Mutating a nanobody against the Paracoccus peptide chaperone PqqD

The target is PqqD, the peptide chaperone of pyrroloquinoline quinone biosynthesis, from Paracoccus: MTVQNRVAPAEPGDPGFVAPDPDPPLTDDTVPYLPRGVRLAHDRVRDMRVLLAPERAIQLVAIGDAILSALDGRTLGRIVADLAAAYGAPRDQIDADVRAFLQGLIDRRMVFVRLP

The starting binder is a nanobody of 126 residues: QVQLQESGGGLVQAGGSLTLSCAVSGLTRPIGVMGWFRQAPGKEREFVAAIVSIDGSTYYTDSVKGRFTISRDNAKNTVFLQMNSLKPEDTAVYYCAAETNLFAILPFDEAQYDYWGQGTQVTVSS

Modelled complex:
Amino acid sequence: MTVQNRVAPAEPGDPGFVAPDPDPPLTDDTVPYLPRGVRLAHDRVRDMRVLLAPERAIQLVAIGDAILSALDGRTLGRIVADLAAAYGAPRDQIDADVRAFLQGLIDRRMVFVRLP
Amino acid sequence: QVQLQESGGGLVQAGGSLTLSCAVSGLTRPIGVMGWFRQAPGKEREFVAAIVSIDGSTYYTDSVKGRFTISRDNAKNTVFLQMNSLKPEDTAVYYCAAETNLFAILPFDEAQYDYWGQGTQVTVSS
Repeated sequence: MTVQNRVAPAEPGDPGFVAPDPDPPLTDDTVPYLPRGVRLAHDRVRDMRVLLAPERAIQLVAIGDAILSALDGRTLGRIVADLAAAYGAPRDQIDADVRAFLQGLIDRRMVFVRLP
Repeated sequence: QVQLQESGGGLVQAGGSLTLSCAVSGLTRPIGVMGWFRQAPGKEREFVAAIVSIDGSTYYTDSVKGRFTISRDNAKNTVFLQMNSLKPEDTAVYYCAAETNLFAILPFDEAQYDYWGQGTQVTVSS
């Protein structure tokens, strides 16, 4: 009898693979993250940060880089609190605006959402 | 109702200067980003410059860097575009645009902006 509590998830195409449920709604307790194939990089030609995806790149202004760099396993609620502290802006406005920004990227499949 | 009103356009000789301004009224939230776009005859509208409220950072399309300066008067919700060393290729209708999200991180993309002015003509003669 084998304890199986650390078995790696099945890959797409494996027998028995079940597609994950659609992303949960973006809430304080969920974790936004960059999916496979999407990463932050530096554009040396323009000396700017970029969000790279398989068929596109989005040049990032400084605040966009800050938000996406905070996608490191933290919950949305923690990200909002940290950004509000960093920028000294009203928390409820930060919360609404960060959600709108991330939702735009979620709609483009460049940010995903998971439960902790 | 939100209104954006550009002014300062006109006819200017190559090498000259103009200052465009854009006054914003009717907003219920502070502005997150303000931008200038332009459309030359027969061309797509293109990004010119933007200023981001939360950190004051400014961004310019390559063809205007060093010649144009975007600035704002936060007390009056007014943005300015100082255009120096104007060239005939700068001839276009210039549009002011605004977005209220503090984290509108795609200031280069016209789809990011919810509010637009009617445009002001800038004509640079040789």

The site on the target comprises a strand bearing Ile58 and Gln59, a short loop through Val61, and helices presenting Ile63, Ile67, Ile94, Val98 and Phe101. Polar residues, including Gln93 and Asp97, lie beside this hydrophobic surface. The nanobody reaches it through all three complementarity-determining regions (CDRs). Numbering runs sequentially along each chain and follows no antibody scheme.

All structures here, and all effects on binding, are computed rather than measured. Each candidate is built from and compared with the baseline, the best design up to that point, and every mutation is in the binder.

The first candidate carries Pro107→Ile, in CDR3, where the proline rests against the target's Val61. Engineered into the baseline, the mutation is predicted to tighten binding, and it is carried forward. Isoleucine meets the same valine, so the contacts alone do not explain the gain. A branched aliphatic side chain may fit that surface better, or the loop may benefit from losing the backbone constraint of proline.

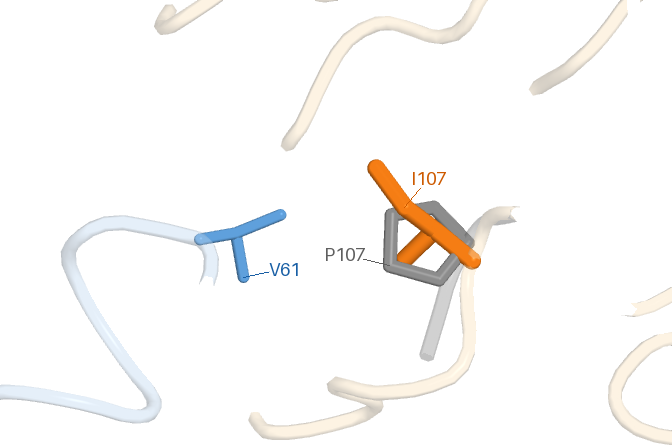
Pro107→Ile beside the target's Val61, with the old side chain in gray, the new one in orange and target residues in blue. Each close-up shows one of several predicted models, with close polar atoms joined by dashes; the description keeps to bonds found in a majority of the models.

The next candidate combines Ile107→Pro, Gln112→Phe and Asp114→Ala. Of the original residues, only Ile107 has a steady partner, the target's Val61. The result is a worse predicted binder, and the baseline stands. Positions 112 and 114 remain unengaged, while the binder's Leu106 loses the target's Ile58. Restoring proline is the likeliest cause, given the preceding comparison, although it is not isolated here.

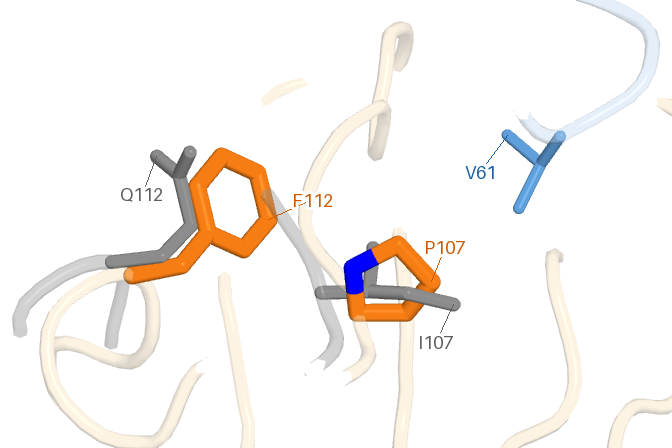
Ile107→Pro and Gln112→Phe, with the target's Val61.

Asn101→Ile, Ile105→Leu and Phe108→Met all fall in CDR3. On the target, the asparagine hydrogen-bonds to the backbone of Asp97, the isoleucine touches Val61, Gly64 and Phe101, and the phenylalanine covers Met48, Gln59 and Val61. In brief, the prediction is far worse. The side-chain hydrogen bond disappears, the leucine retains only the target's Phe101, and the methionine merely grazes Met48. The binder's Arg29 also loses its salt bridge to the target's Asp97. These losses plausibly add up, but no single mutation can be blamed.

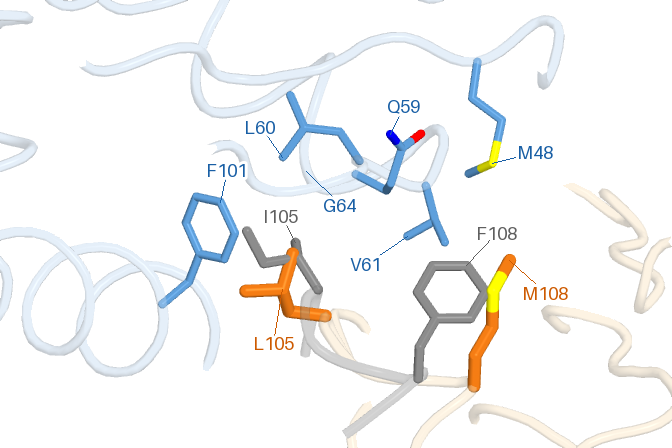
Ile105→Leu and Phe108→Met, with target residues including Met48, Val61, Gly64 and Phe101.

Another candidate joins Ile54→Leu, in CDR2, with Leu106→Phe and Phe108→Tyr. The outgoing residues contact, respectively, the target's Ile63 and Tyr87, its Ile58, and its Met48, Gln59 and Val61. Together the mutations are predicted to strengthen binding, and all three enter the baseline. Leu54 keeps the same partners, Phe106 adds the target's Leu105, and Tyr108 only brushes Gln59. The binder's Val52 now reaches the target's Ile63, and its Phe103 trades Ile63 for Leu83. Hydrophobic repacking may account for the gain, which belongs to the set as a whole.

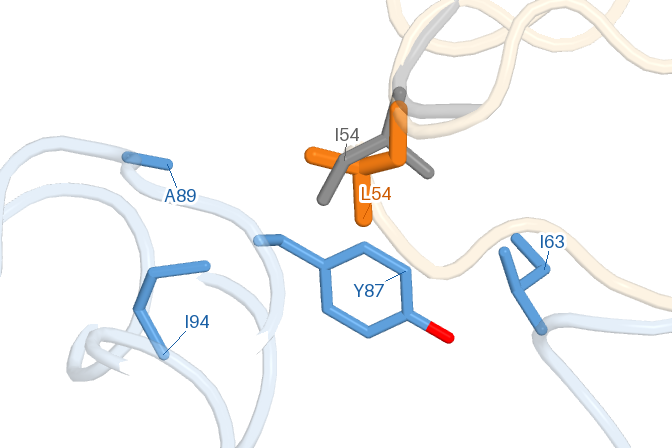
Ile54→Leu, with the target's Ile63, Tyr87, Ala89 and Ile94.

Phe103→Thr, Phe106→Val and Ile107→Leu are tested together. Phe103 lies among the target's Ile67, Leu83, Ile94, Asp97, Val98 and Phe101, while Phe106 touches Ile58 and Leu105, and Ile107 touches Val61. The outcome is a far worse predicted binder, for which no reliable complex emerges. New contacts therefore cannot be read. A small polar threonine would leave much of the pocket around position 103 empty, a plausible cause that cannot be separated from the other mutations.

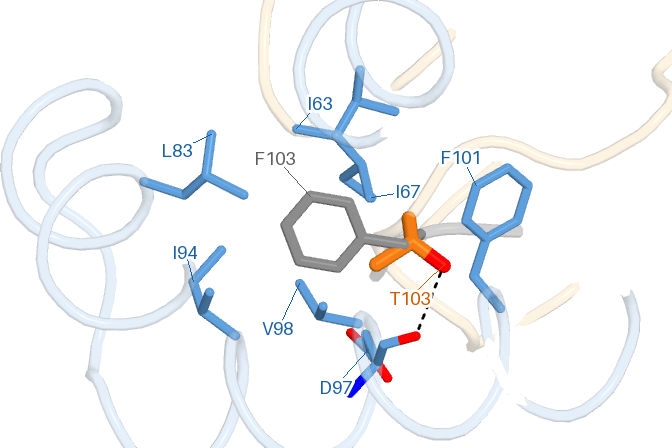
Phe103→Thr, with target residues including Ile67, Leu83, Ile94, Val98 and Phe101.

Pro30→Ile alters a CDR1 residue that lies against the target's Gln93. In a word, the prediction is better, and the mutation is retained. Isoleucine packs against the target's Ala89 and forms a backbone hydrogen bond to Gln93. Proline has no amide hydrogen to donate, so replacing it may benefit main chain and side chain alike. The binder's Leu102, Phe103 and Phe106 also gain the target's Ile94, Ile63 and Arg108, respectively, although its Ile105 loses Ile63 and Gly64.

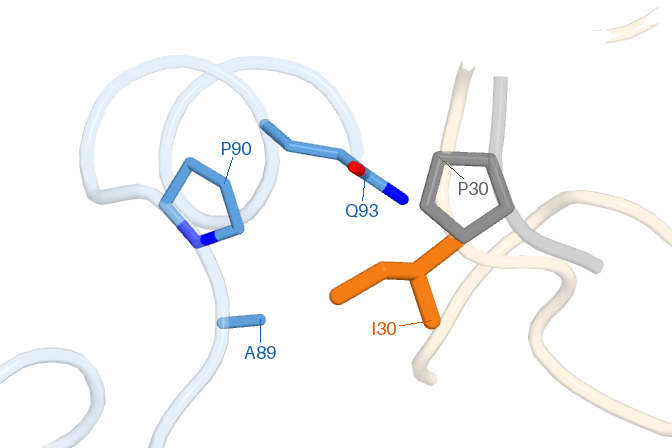
Pro30→Ile, with the target's Ala89, Pro90 and Gln93.

Ile30→Ala shortens the side chain that now touches the target's Ala89. Introduced into the baseline, it is predicted to loosen binding. The backbone hydrogen bond to the target's Gln93 survives, but the Ala89 contact is lost, as is that between the binder's Phe103 and the target's Ile63. The benefit of isoleucine thus appears to depend on its hydrophobic reach, and not simply on removing proline.

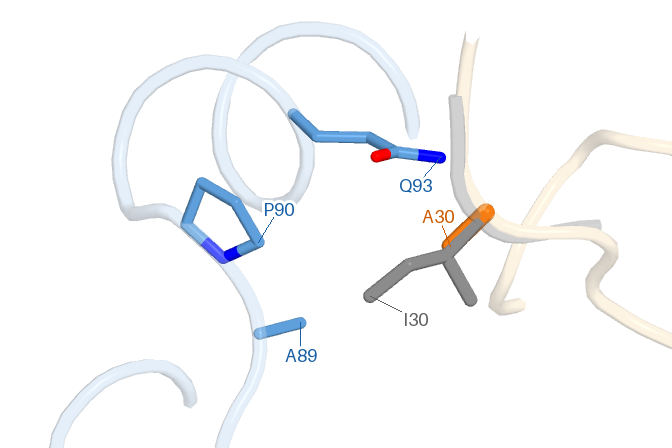
Ile30→Ala, with the target's Ala89, Pro90 and Gln93.

Asn101→Phe replaces the amide that hydrogen-bonds to the backbone of the target's Asp97. The prediction is essentially no change in binding, and the baseline keeps asparagine. The ring gives up the hydrogen bond but spreads over the target's Asp97, Ala100 and Phe101. Added packing may offset the lost polar interaction, along with small losses elsewhere in CDR3.

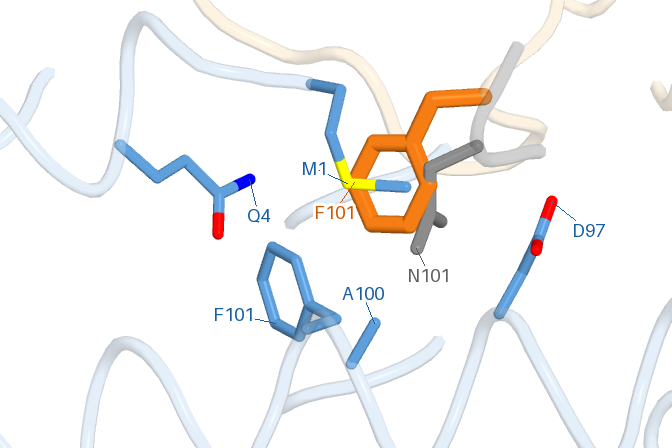
Asn101→Phe, with target residues including Asp97, Ala100 and Phe101.

Tyr108→Asn removes a ring that, in the current baseline, both touches and hydrogen-bonds to the target's Gln59. The predicted effect is best described as neutral, and tyrosine stays. Asparagine finds no steady partner, which suggests that this contact contributes little. A hydrogen bond at an exposed edge competes with water and is often worth less than it appears.

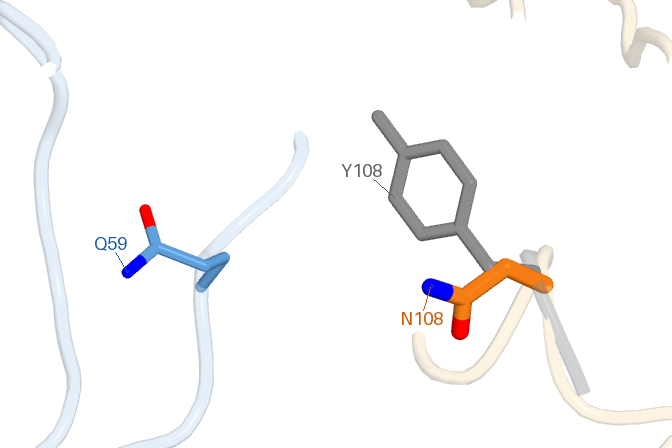
Tyr108→Asn, with the target's Gln59.

Asp114→Ala, now tested alone, concerns a CDR3 residue with no consistent target contact. The mutation is predicted to preserve binding and is not adopted. Alanine is equally unengaged, so the charge seems unimportant to the interface. This also makes the mutation an unlikely cause of the earlier decline, when it accompanied Ile107→Pro and Gln112→Phe.

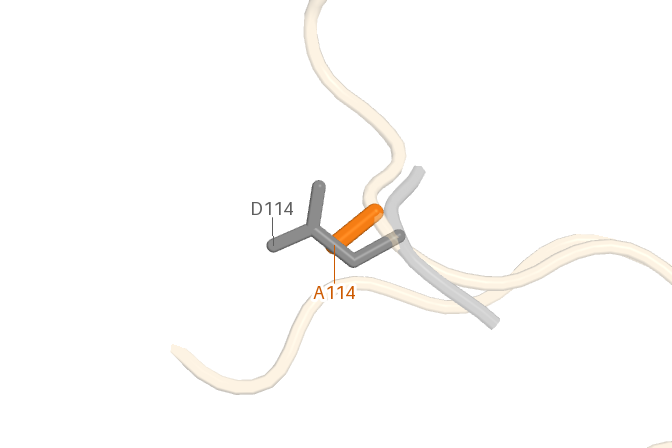
Asp114→Ala, with no target residue near enough to be drawn.

The next candidate carries Leu102→Arg, Phe103→Tyr and Phe106→Leu. Leu102 lies against the target's Gln93, Ile94 and Asp97, Phe103 occupies the hydrophobic pocket, and Phe106 touches Ile58 and Arg108. The result is a much worse predicted binder, with no dependable binding geometry. Arginine might be expected to suit the target's Asp97, but it brings a charge close to Ile94, while tyrosine adds a hydroxyl to nonpolar surroundings. Either could be costly, and the combination leaves the cause unresolved.

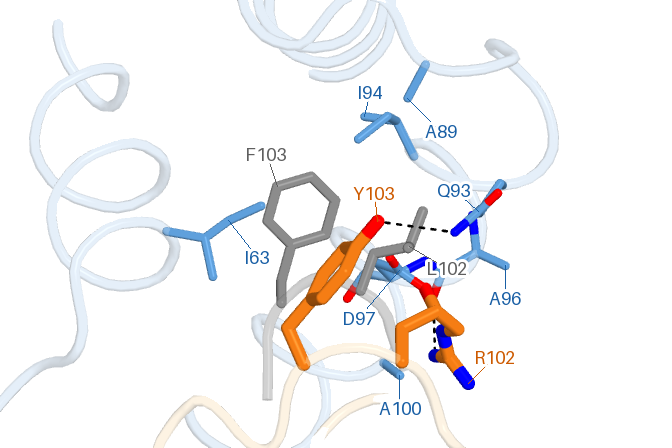
Leu102→Arg and Phe103→Tyr, with target residues including Ile63, Gln93, Ile94 and Asp97.

Leu102→Ile changes only the branching of the side chain that meets the target's Gln93, Ile94 and Asp97. Summed up, the prediction is far worse. Isoleucine keeps Gln93 and Asp97, including the backbone hydrogen bond, but loses Ile94, and the binder's Ile105 parts from the target's Val61. These changes are modest for so large an effect. Branching next to the backbone may both shorten the effective reach of the side chain and disturb the adjoining loop.

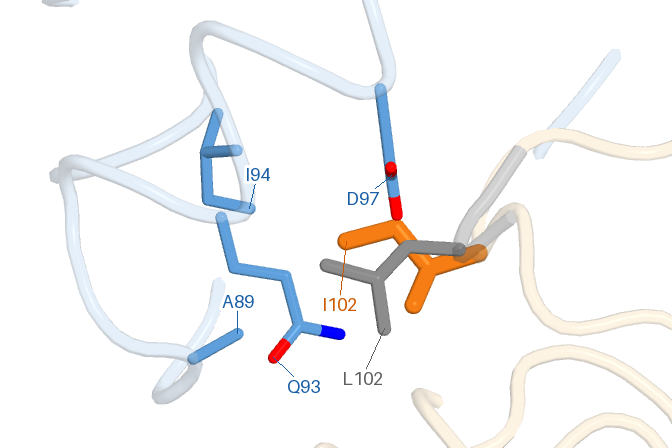
Leu102→Ile, with the target's Ala89, Gln93, Ile94 and Asp97.

Ile30→Gln, Phe103→His and Tyr108→Leu alter the residues that engage the target's Ala89, its hydrophobic pocket and its Gln59, respectively. In combination they are predicted to weaken binding greatly, and the binder cannot be placed with confidence. Position 108 has already tolerated losing its ring, so suspicion falls on the polar replacements at positions 30 and 103. Histidine is aromatic, but its ring nitrogens are costly to bury without partners.

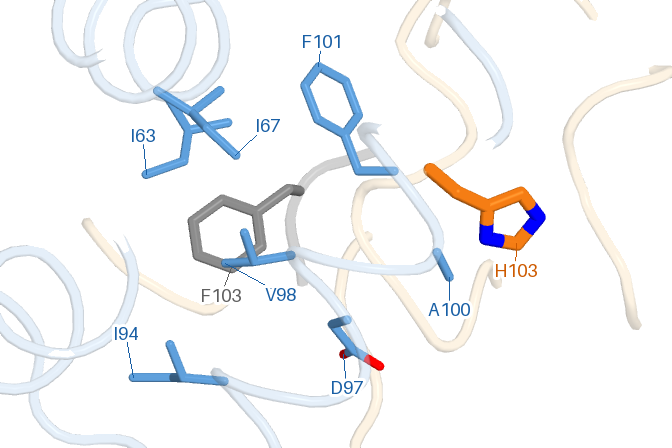
Phe103→His, with the variant laid onto the earlier design's pose among target residues including Ile63, Ile67, Ile94 and Val98.

Tyr59→Trp exchanges a CDR2 residue that packs against the target's Val61 and hydrogen-bonds to the backbone of Ala62. This gives a worse predicted binder. Tryptophan keeps the Val61 contact but not the hydrogen bond, and the binder's Val52 and Ile105 lose the target's Ile63 and Val61, respectively. Tyrosine probably suits the position because it offers both a ring and a well-placed hydroxyl.

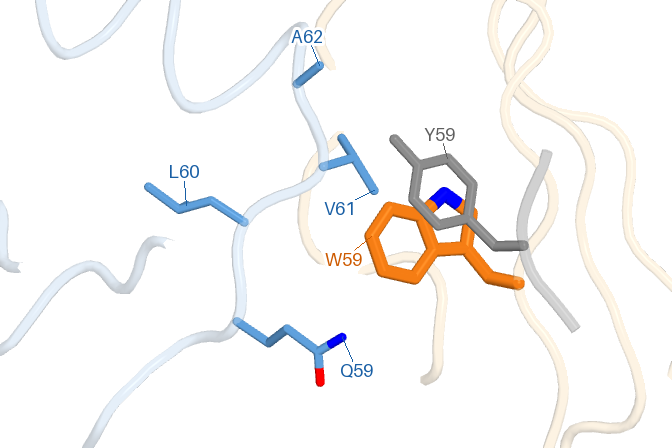
Tyr59→Trp, with the target's Gln59, Leu60, Val61 and Ala62.

Ile107→Trp enlarges another residue resting on the target's Val61. The modelled verdict is far worse. Tryptophan still touches the valine, but hydrogen bonds are lost between the binder's Tyr59 and the target's Ala62, and between its Tyr108 and the target's Gln59. The bulky indole may push its neighbours out of position. With the proline comparison, this points to a preference for a medium-sized aliphatic residue.

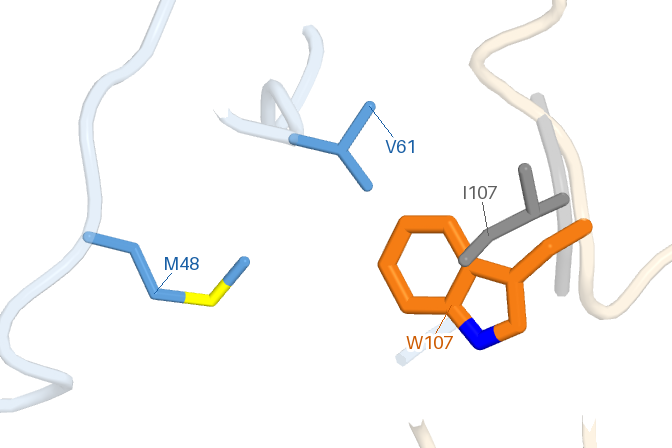
Ile107→Trp, with the target's Met48 and Val61.

Ile30→Leu substitutes an isomer for the residue that contacts the target's Ala89 and Gln93. Placed in the baseline, it is predicted to leave binding about the same, and isoleucine remains. Leucine preserves the Ala89 packing and the backbone hydrogen bond, and also reaches the target's Pro90. Unlike position 102, this position seems to require hydrophobic bulk without being particular about branching.

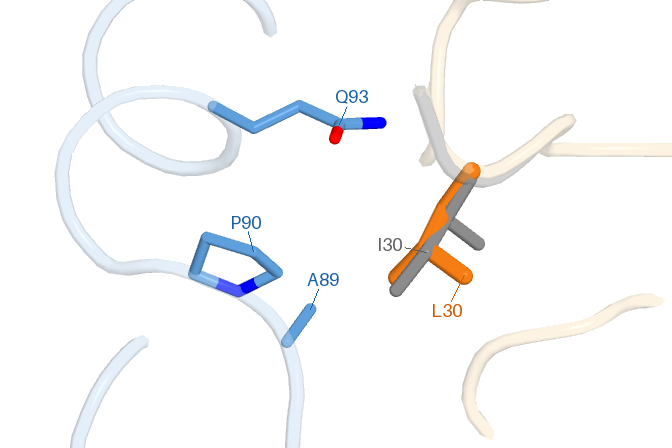
Ile30→Leu, with the target's Ala89, Pro90 and Gln93.

Leu54→Phe puts a ring where leucine touches the target's Ile63 and Tyr87. The outcome is a poorer predicted binder. Phenylalanine keeps both partners and adds a backbone hydrogen bond to Tyr87, which the binder's Ser53, Leu102 and Phe103 now also contact. However, the binder's Val52, Tyr59 and Leu102 lose their respective interactions with the target's Ile63, Ala62 and Ile94. The ring appears to shift the interface toward Tyr87 at the expense of more valuable contacts.

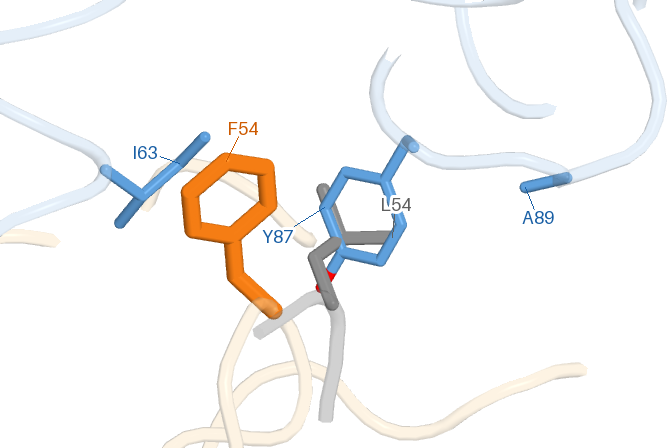
Leu54→Phe, with the target's Ile63, Tyr87 and Ala89.

Phe106→Asp introduces a charge in place of the ring touching the target's Ile58 and Arg108. In a word, the prediction is neutral, and the baseline is unchanged. Aspartate keeps Ile58 but forms no salt bridge with Arg108. The binder's Ala104 gains a main-chain hydrogen bond with the target's Gly64, and its Ile105 moves from Val61 to Leu60. Either this rearrangement compensates, or the ring contributes little.

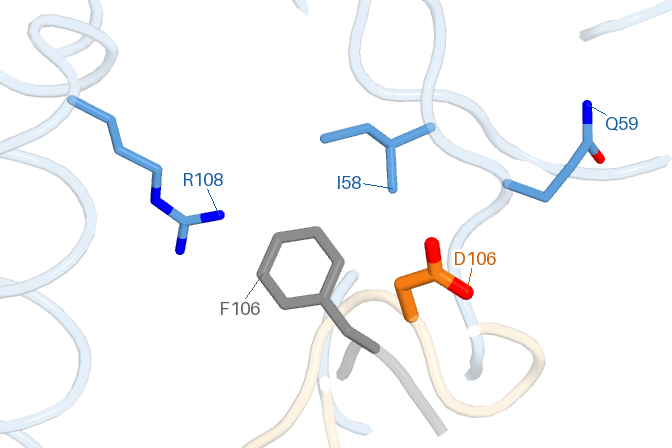
Phe106→Asp, with the target's Ile58, Gln59 and Arg108.

The best design overall carries Pro30→Ile, Ile54→Leu, Leu106→Phe, Pro107→Ile and Phe108→Tyr. Its interface is modelled with confidence, and it is predicted to bind far better than the starting nanobody.

Its sequence is: QVQLQESGGGLVQAGGSLTLSCAVSGLTRIIGVMGWFRQAPGKEREFVAAIVSLDGSTYYTDSVKGRFTISRDNAKNTVFLQMNSLKPEDTAVYYCAAETNLFAIFIYDEAQYDYWGQGTQVTVSS

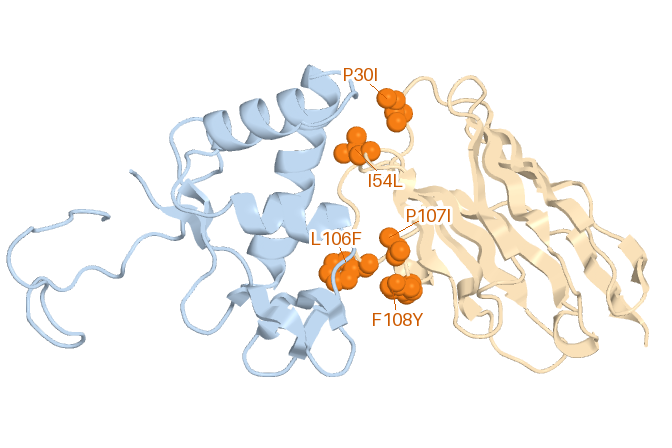
The final complex, with the target in pale blue, the binder in pale orange and side chains that differ from the start as orange spheres.

The predictions favor a binder built around Leu102 and Phe103, with leucine reaching the target's Ile94 and phenylalanine filling the pocket lined by Ile63, Ile67, Leu83, Val98 and Phe101. The evidence for leucine is direct. That for phenylalanine rests on its contacts and on combined mutations, since every candidate replacing it loses a reliable pose. Around this core, the models prefer isoleucine or leucine at binder position 30, leucine over phenylalanine at 54, isoleucine at 107, and tyrosine at 59 to bond with the target's backbone. The binder's Ile105 and the salt bridge from its Arg29 to the target's Asp97 persist in the best design, though neither is tested alone.

Binder positions 101, 106, 108 and 114 each tolerate a very different side chain, without predicted gain. The changes to avoid are proline at 30 or 107, alanine at 30, isoleucine at 102, larger rings at 54, 59 or 107 and, probably, polar groups at 103. On this target, the predictions reward closely fitted hydrophobic side chains more than added bulk.